The target was an SMI1/KNR4 family protein from the Terrabacteria group.

Target sequence: MFPPQEAGPGLDADRESNGIEGEYGDGLVWSADRIAVENRTLRADAELATLYMPFDSLLFFADAGNGDLFALLPRIDRPDVFVWNHEDDSRTWAAPSLATYLEWRSTGQIEL

Starting nanobody, numbered sequentially along its chain: EVQLVESGGGLVQAGGSLRLSCVASGITVENRQLAWYRQPPGNERDWVATIGKRTISYADSVKGRFTVSRDNAKNTLYLQMNSLEPEDTATYYCWDPKDFIWGQGTLVTVSS

Computed backbone of the complex, before any changes:
């Protein structure tokens, strides 16, 4: 499990003012500050670089609750949400948009 | 090297049915996450349905009318569209999220 981070600004303060609450105290979407800190930490971690393909194509924004992380793909012009599987390093589609991701997370419909 | 080729589009009367095919090469459709999207005239591509290893998800607008399936022997993904409405008029695309490959699309026109 990646280290927990406090809420706070990491991108723009307007976008980072608050995360969206999740069932286990983890946000359904992290605060923008947590997003910035977590992504910087993951990309700079030399040990993780020996285990996984690079993370620079992913923008992580939430925990799945089992060590996996949800991400957007900032390098392509699509709103789809992906999930990174920490056990096998797979990067698979989770939802067609952030809005649908939130709906599906709230109702337990995301396939992992 | 991966190719997806859609077919089966055409003109159909409202209330009618149509089955689209997406033939894959360079990948095997069995257990692969694949999706159908559609682009109505003058609009962005909208998610229609995704078939994964264990589950199939549908956009609310098509639930109960559209069915996704696959034929592993023919390496083909299908979209069965029933009870078609004029708002279903669009170019339909098959998508492989893992390799980010789109088909060329097949046009469906539903007349009232």
């Amino acid at each position: 499990m990646f280290p927990p981070q406090e809420a706070g600004p990491g991108l723009d303060a307007d976008r980072e003012s608050n995360g969206i609450e999740g069932e286990y105290g983890d946000g359904l979407v992290w605060s923008a500050d947590r997003i910035a800190v977590e992504n910087r930490t993951l990309r700079a971690d030399a040990e993780l670089a020996t285990l996984y393909m690079p993370f620079d194509s992913l923008l992580f924004f939430a925990d799945a609750g089992n060590g996996d992380l949800f991400a957007l793909l900032p390098r392509i012009d699509r709103p789809d949400v992906f999930v990174w599987n920490h056990e096998d390093d797979s990067r698979t589609w989770a939802a067609p948009s952030l809005a649908t991701y939130l709906e599906w997370r709230s109702t337990g419909q995301i396939e992992l | 090297e991966v190719q997806l080729v859609e077919s089966g589009g055409g003109l159909v009367q409202a209330g009618g049915s149509l089955r689209l095919s997406c033939v894959a090469s360079g990948i095997t459709v069995e257990n692969r996450q694949l999706a159908w999207y559609r682009q109505p005239p003058g609009n962005e591509r909208d998610w229609v349905a995704t078939i994964g290893k264990r589950t199939i998800s549908y956009a609310d607008s098509v639930k109960g009318r559209f069915t996704v399936s696959r034929d592993n022997a023919k390496n083909t993904l299908y979209l069965q569209m029933n009870s078609l409405e004029p708002e279903d008029t669009a170019t339909y695309y098959c998508w492989d999220p893992k390799d980010f490959i789109w088909g060329q699309g097949t046009l469906v026109t539903v007349s009232s």

All structures and outcomes below came from a structural model and are plausible predictions that have not been tested experimentally.

## Variant 1

Thr55Ser changed a binder CDR2 residue that hydrogen-bonded to target Glu111. Predicted binding was about level with the starting design, which remained the reference (the best design so far). Serine kept the bond, suggesting that threonine's methyl group added little.

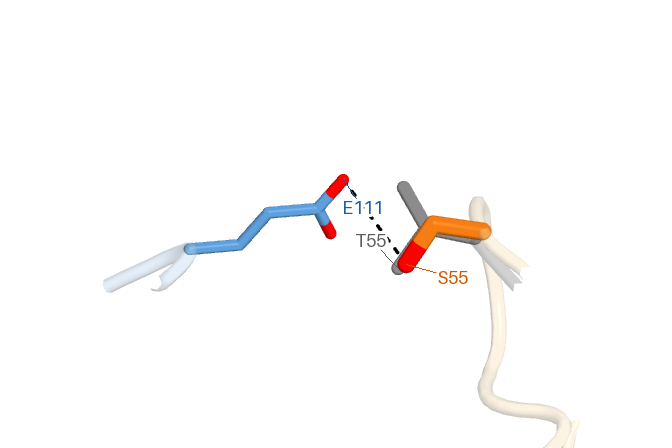
Thr55Ser beside target Glu111, with the old side chain in gray, the new one in orange and the target in blue. Only one of the repeated predictions is pictured each time, with dashes for its possible hydrogen bonds; a bond that most other predictions lack is treated as absent in the text.

## Variant 2

Arg54Glu+Ser57Asp replaced two CDR2 residues that grazed target Glu111 and rested against target Trp104, respectively. The variant scored far below the reference and could not be placed reliably on the target. Two added carboxylates may have repelled Glu111, although the edits' effects could not be separated.

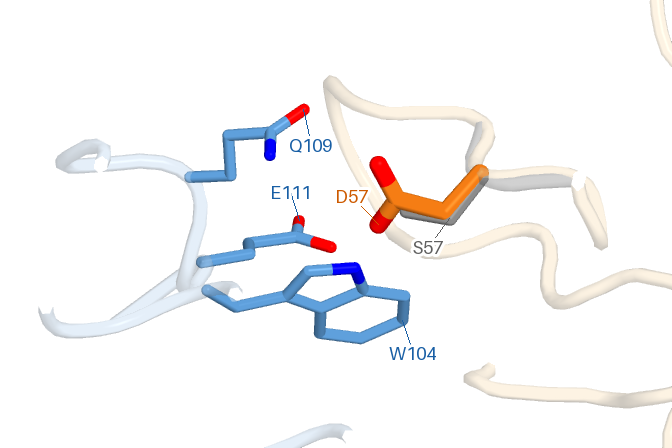
Ser57Asp, overlaid on the reference pose, with target Trp104, Gln109 and Glu111.

## Variant 3

Thr50Asn altered a CDR2 residue lying against target Trp93. Predicted binding was much weaker, and no dependable complex emerged. A polar amide probably suited the indole ring less well than threonine's compact, branched side chain.

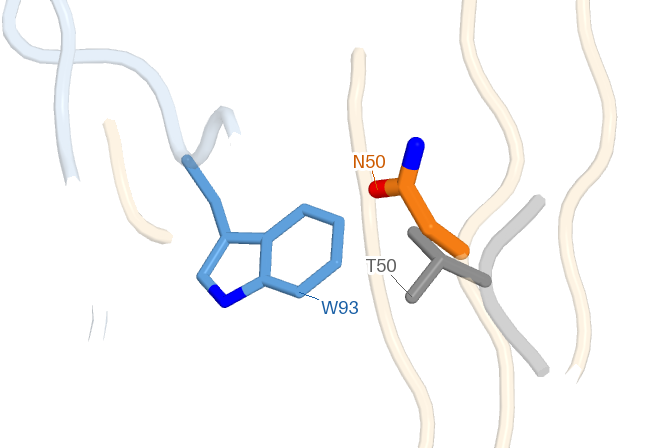
Thr50Asn beside target Trp93.

## Variant 4

Gly52Pro edited a CDR2 position with no persistent target contact. It scored far below the reference, with an uncertain binding geometry. No lost contact explained this, but proline's constrained backbone may have distorted the loop.

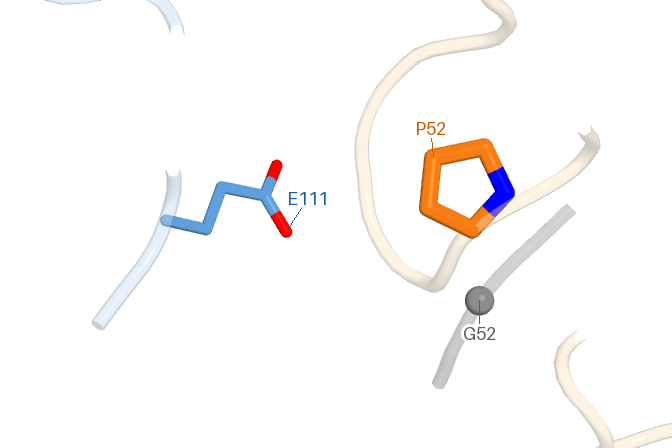
Gly52Pro near target Glu111.

## Variant 5

Gln33Gly removed a CDR1 side chain that lay against target Trp93 and hydrogen-bonded to its backbone. Predicted binding became much weaker, and the model found no convincing arrangement. Glycine could replace neither interaction, so the glutamine probably helped anchor the binder on this target strand.

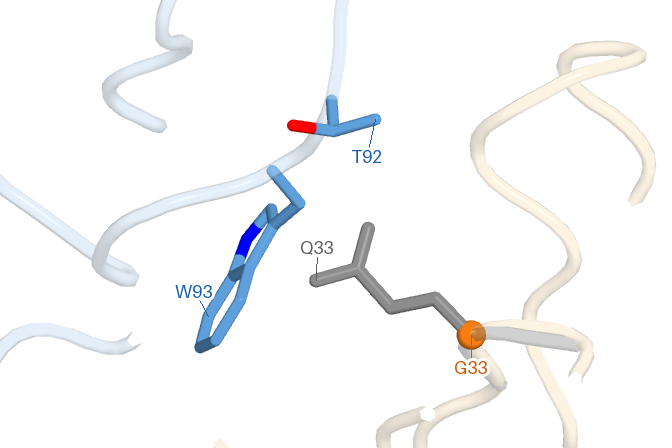
Gln33Gly, overlaid on the reference pose, with target Thr92 and Trp93.

## Variant 6

Trp95Glu+Phe100Ile replaced two CDR3 aromatics. Binder Trp95 had contacted target Arg78, Asp80 and Trp93, while binder Phe100 had touched target Leu73, Ile76 and Phe82. The pair scored far below the reference and gave no reliable pose. Exchanging a broad ring for a negative charge near Asp80 was a plausible cause, though neither edit was tested alone.

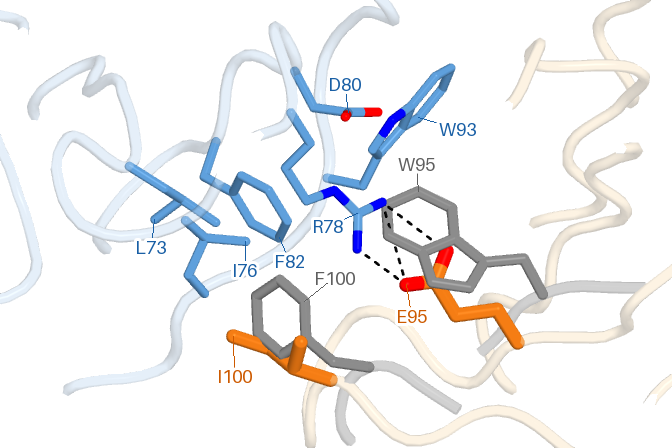
Trp95Glu+Phe100Ile with target Leu73, Ile76, Arg78, Asp80, Phe82 and Trp93.

## Variant 7

Gly52Ser+Phe100Val changed the CDR2 glycine that lacked a steady contact and the CDR3 ring beside target Leu73, Ile76 and Phe82. Predicted binding was stronger, and this variant became the reference, carrying both edits forward. Binder Ser52 made no lasting contact and Val100 touched only target Ile76, but the binder's framework Tyr37 now lay against target Arg78. The smaller valine may have let the binder settle differently, or serine may have steadied CDR2; the gain could not be assigned to either.

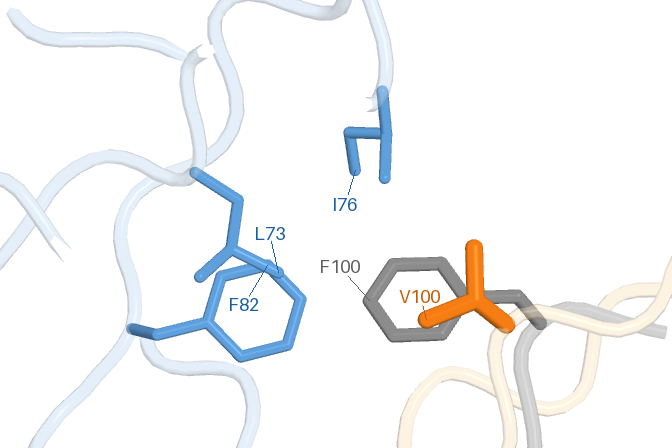
Phe100Val with target Leu73, Ile76 and Phe82.

## Variant 8

Thr55Glu+Pro97Phe replaced a CDR2 threonine that now only brushed target Glu111 and a CDR3 proline nestled against target Phe82 and Trp93. The result scored far below the reference, without a trustworthy pose. Charge repulsion at Glu111, crowding between the target's rings, or both could have been responsible.

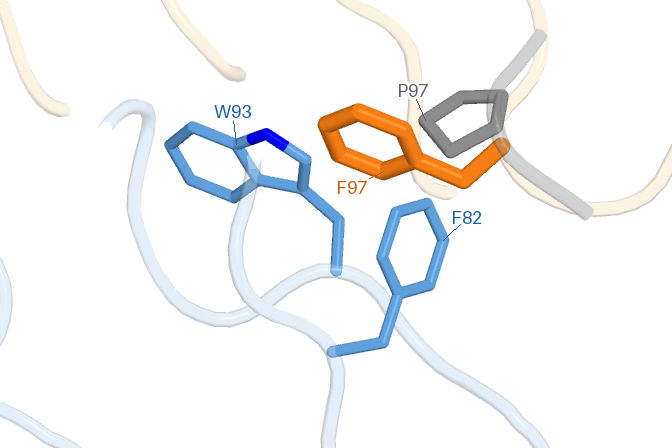
Pro97Phe, overlaid on the reference pose, with target Phe82 and Trp93.

## Variant 9

Thr50Pro returned to the binder threonine resting on target Trp93. Much weaker binding was predicted, and the binder's placement was unresolved. Proline lacks both a hydroxyl and a backbone NH, so it may have disturbed the local fold as well as the fit against the indole.

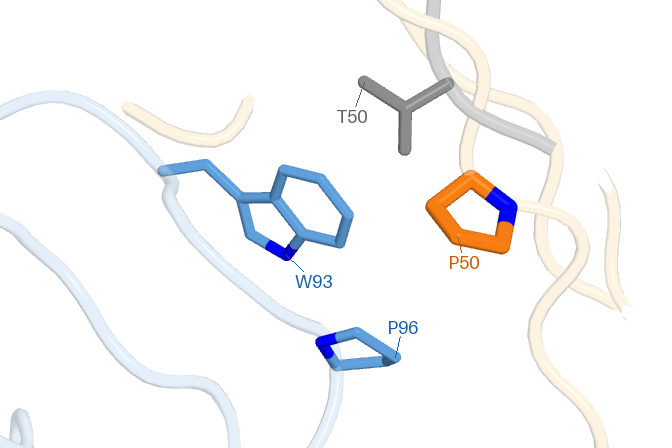
Thr50Pro, overlaid on the reference pose, with target Trp93 and Pro96.

## Variant 10

Arg54Lys exchanged a CDR2 residue in marginal contact with target Glu111. It scored about even with the reference and was not adopted. Lysine made no steady contact but kept the positive charge, and there had apparently been little to lose.

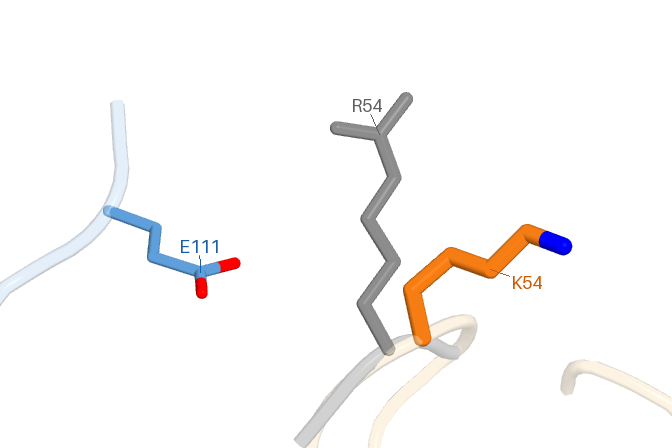
Arg54Lys near target Glu111.

## Variant 11

Ser57Trp enlarged a CDR2 residue that only skimmed target Trp104. The variant scored above the reference and replaced it. The new tryptophan lay against target Trp93, Trp104 and Glu111 and hydrogen-bonded to the backbone of target Gln109. Binder Ser52 and Thr55 also gained hydrogen bonds to Glu111. The indole probably filled space that serine had left open, seating the neighboring loop more firmly.

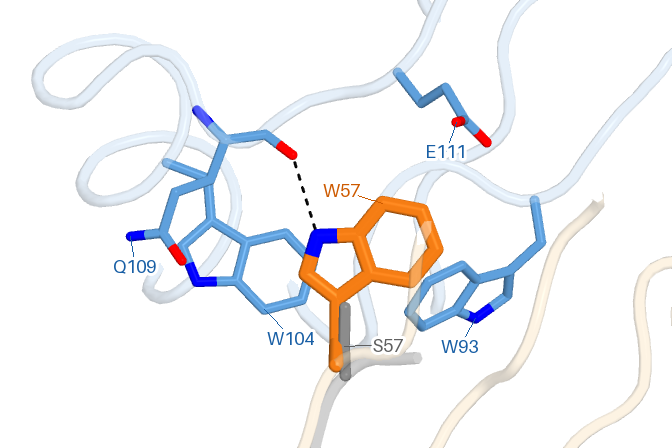
Ser57Trp with target Trp93, Trp104, Gln109 and Glu111.

## Variant 12

Thr50His introduced a ring where the binder's threonine met target Trp93. Predicted binding was far weaker than for the new reference, and no credible complex was obtained. The imidazole was probably too bulky or too polar for this spot.

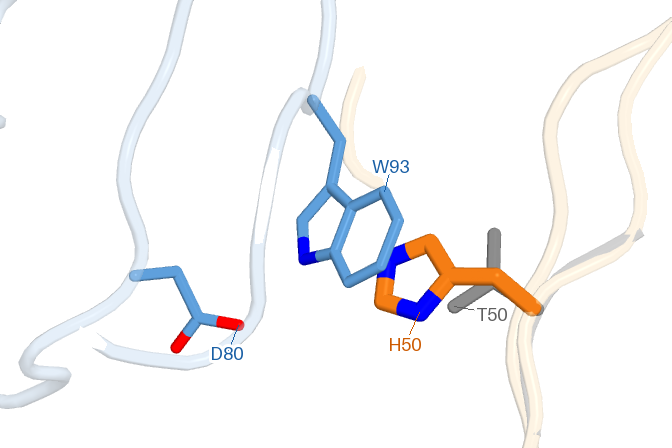
Thr50His, overlaid on the reference pose, with target Asp80 and Trp93.

## Variant 13

Trp57Phe+Pro97Gly changed two binder residues flanking target Trp93. The tryptophan had also reached target Trp104, Gln109 and Glu111, and the proline had touched target Phe82. The variant scored far below the reference, with its pose in doubt. Phenylalanine could not donate a hydrogen bond, while glycine removed a nonpolar surface and may have loosened CDR3. Either loss could have mattered.

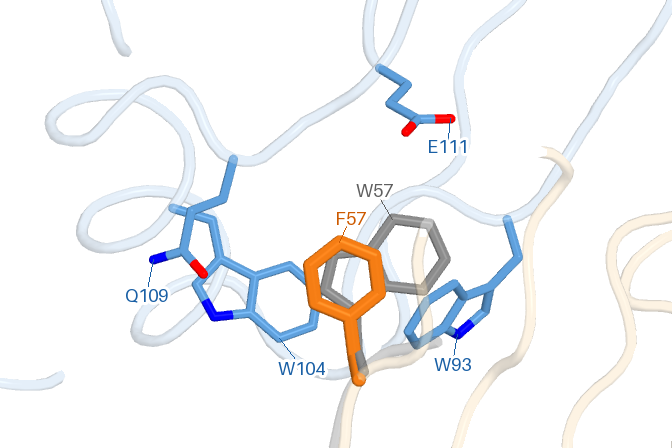
Trp57Phe with target Trp93, Trp104, Gln109 and Glu111.

## Variant 14

Thr50Ser removed one methyl group from the binder residue against target Trp93. Predicted binding was much weaker. Serine still touched Trp93, so the contacts alone did not explain the drop. Together with the asparagine, proline and histidine results, this suggested a need for threonine's particular size and branched shape.

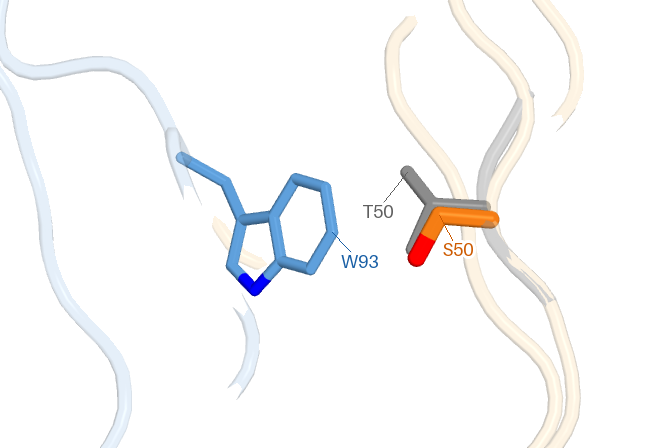
Thr50Ser beside target Trp93.

## Variant 15

Trp57His+Trp95Leu replaced two binder tryptophans. The first had contacted target Trp93, Trp104, Gln109 and Glu111, and the second now lay against target Asp80, Phe82 and Trp93. This combination scored far below the reference and yielded no settled pose. Both replacements were smaller and probably left the target's aromatic patch less well covered, though their separate costs were unknown.

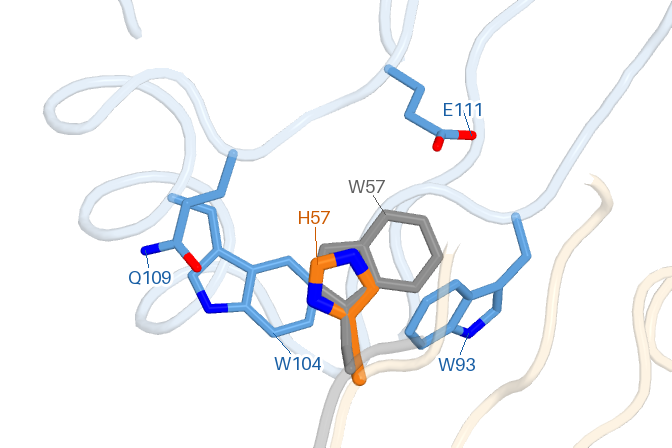
Trp57His with target Trp93, Trp104, Gln109 and Glu111.

## Variant 16

Pro97Asp edited the CDR3 proline touching target Phe82 and Trp93. Predicted binding was much weaker, and the model could not position the binder with confidence. Burying a carboxylate against two aromatic rings was probably costly. Losing proline's compact, rigid ring may also have mattered, as in the paired variants with phenylalanine or glycine here.

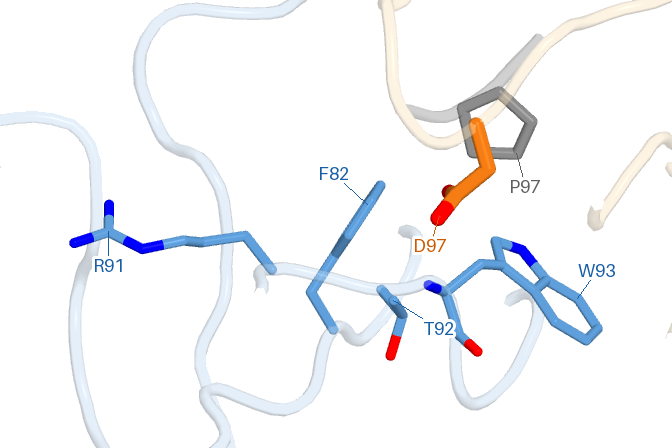
Pro97Asp, overlaid on the reference pose, with target Phe82, Arg91, Thr92 and Trp93.

## Variant 17

Arg54Lys was tried again, now that the binder's arginine formed a salt bridge with target Glu111. Predicted binding was essentially unchanged, and the reference was kept. Lysine only grazed Glu111, which suggested that the salt bridge contributed little.

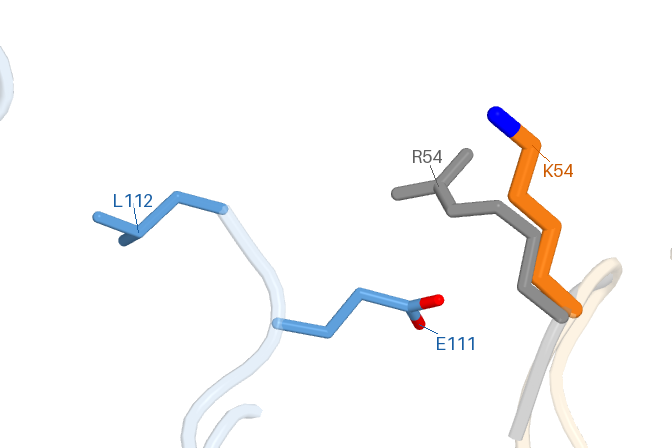
Arg54Lys with target Glu111 and Leu112.

## Variant 18

Ser52Gly+Trp57Gly removed two CDR2 side chains. Serine had hydrogen-bonded to target Glu111, and tryptophan had contacted target Trp93, Trp104, Gln109 and Glu111. The variant scored far below the reference and lacked a reliable pose. The two glycines probably stripped away much of the loop's contact surface and made it more flexible, but their shares of the loss were not resolved.

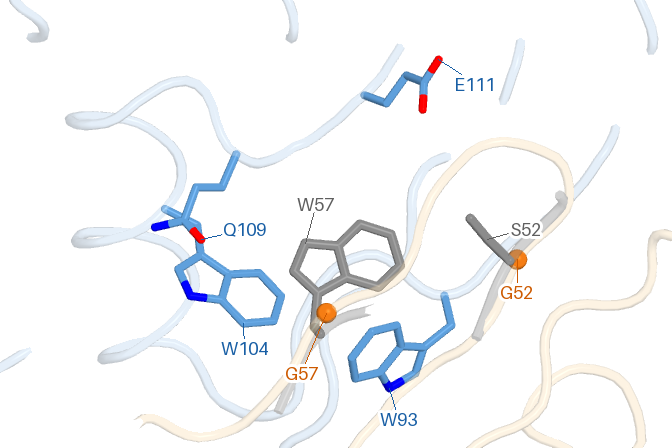
Ser52Gly+Trp57Gly with target Trp93, Trp104, Gln109 and Glu111.

## Variant 19

Arg54Glu+Thr55Arg changed two CDR2 partners of target Glu111, one forming a salt bridge and the other a hydrogen bond. The pair scored on a par with the reference and was not carried forward. Binder Glu54 made only slight contact with Glu111, while Arg55 lay against target Gln109 and hydrogen-bonded to its backbone. These new contacts and the nearby positive charge may have offset the losses. Glutamate at position 54 was thus tolerated in this setting, unlike its earlier pairing with Ser57Asp.

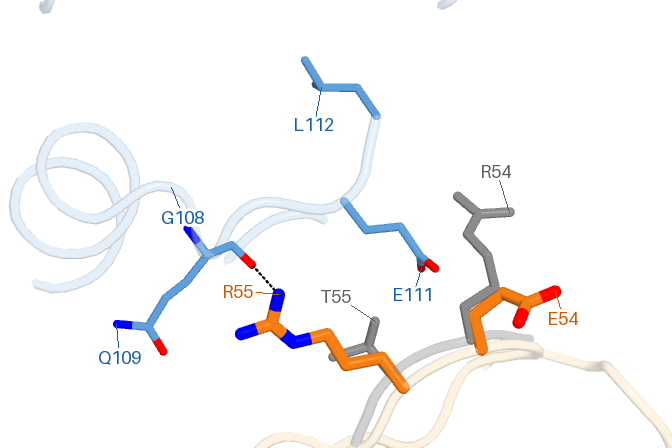
Arg54Glu+Thr55Arg with target Gly108, Gln109, Glu111 and Leu112.

## Best design and preferences of the target

Variant 11, carrying Gly52Ser+Ser57Trp+Phe100Val, was the best overall. It scored far above the starting design, and its interface was modelled with confidence.

Final sequence: EVQLVESGGGLVQAGGSLRLSCVASGITVENRQLAWYRQPPGNERDWVATISKRTIWYADSVKGRFTVSRDNAKNTLYLQMNSLEPEDTATYYCWDPKDVIWGQGTLVTVSS

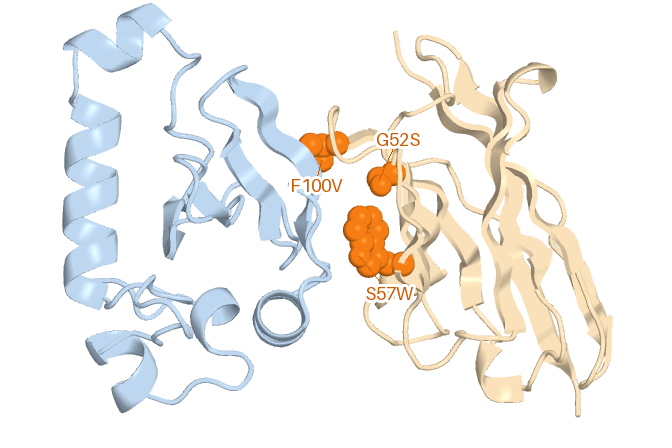
The final complex, with the target in pale blue, the binder in pale orange and side chains that differ from the start as orange spheres.

The predictions favored a close fit around target Trp93 and its aromatic neighbors Phe82 and Trp104. On the binder, this meant glutamine at 33 to bond with the target backbone, threonine at 50, a broad ring at 95 and compact proline at 97, although position 95 was only tested in paired edits. Tryptophan at 57 gave the only gain traceable to a single edit, combining aromatic packing with a hydrogen bond to the backbone of target Gln109. The binder's framework residues Tyr37, Arg45, Trp47 and Trp102 also made contact but were never varied.

The edges appeared more permissive. Serine at binder position 52 and valine at 100 were favored together, finally meeting target Glu111 and Ile76, respectively. Positions 54 and 55 accepted several polar side chains, and the salt bridge to Glu111 seemed dispensable.

The predictions argued against replacing binder Thr50, even with serine, removing the Gln33 side chain, or placing proline at 52 or aspartate at 97. With less certainty, because the edits were paired, they also disfavored shrinking binder Trp57 or Trp95 and adding uncompensated negative charge near target Asp80 or Glu111.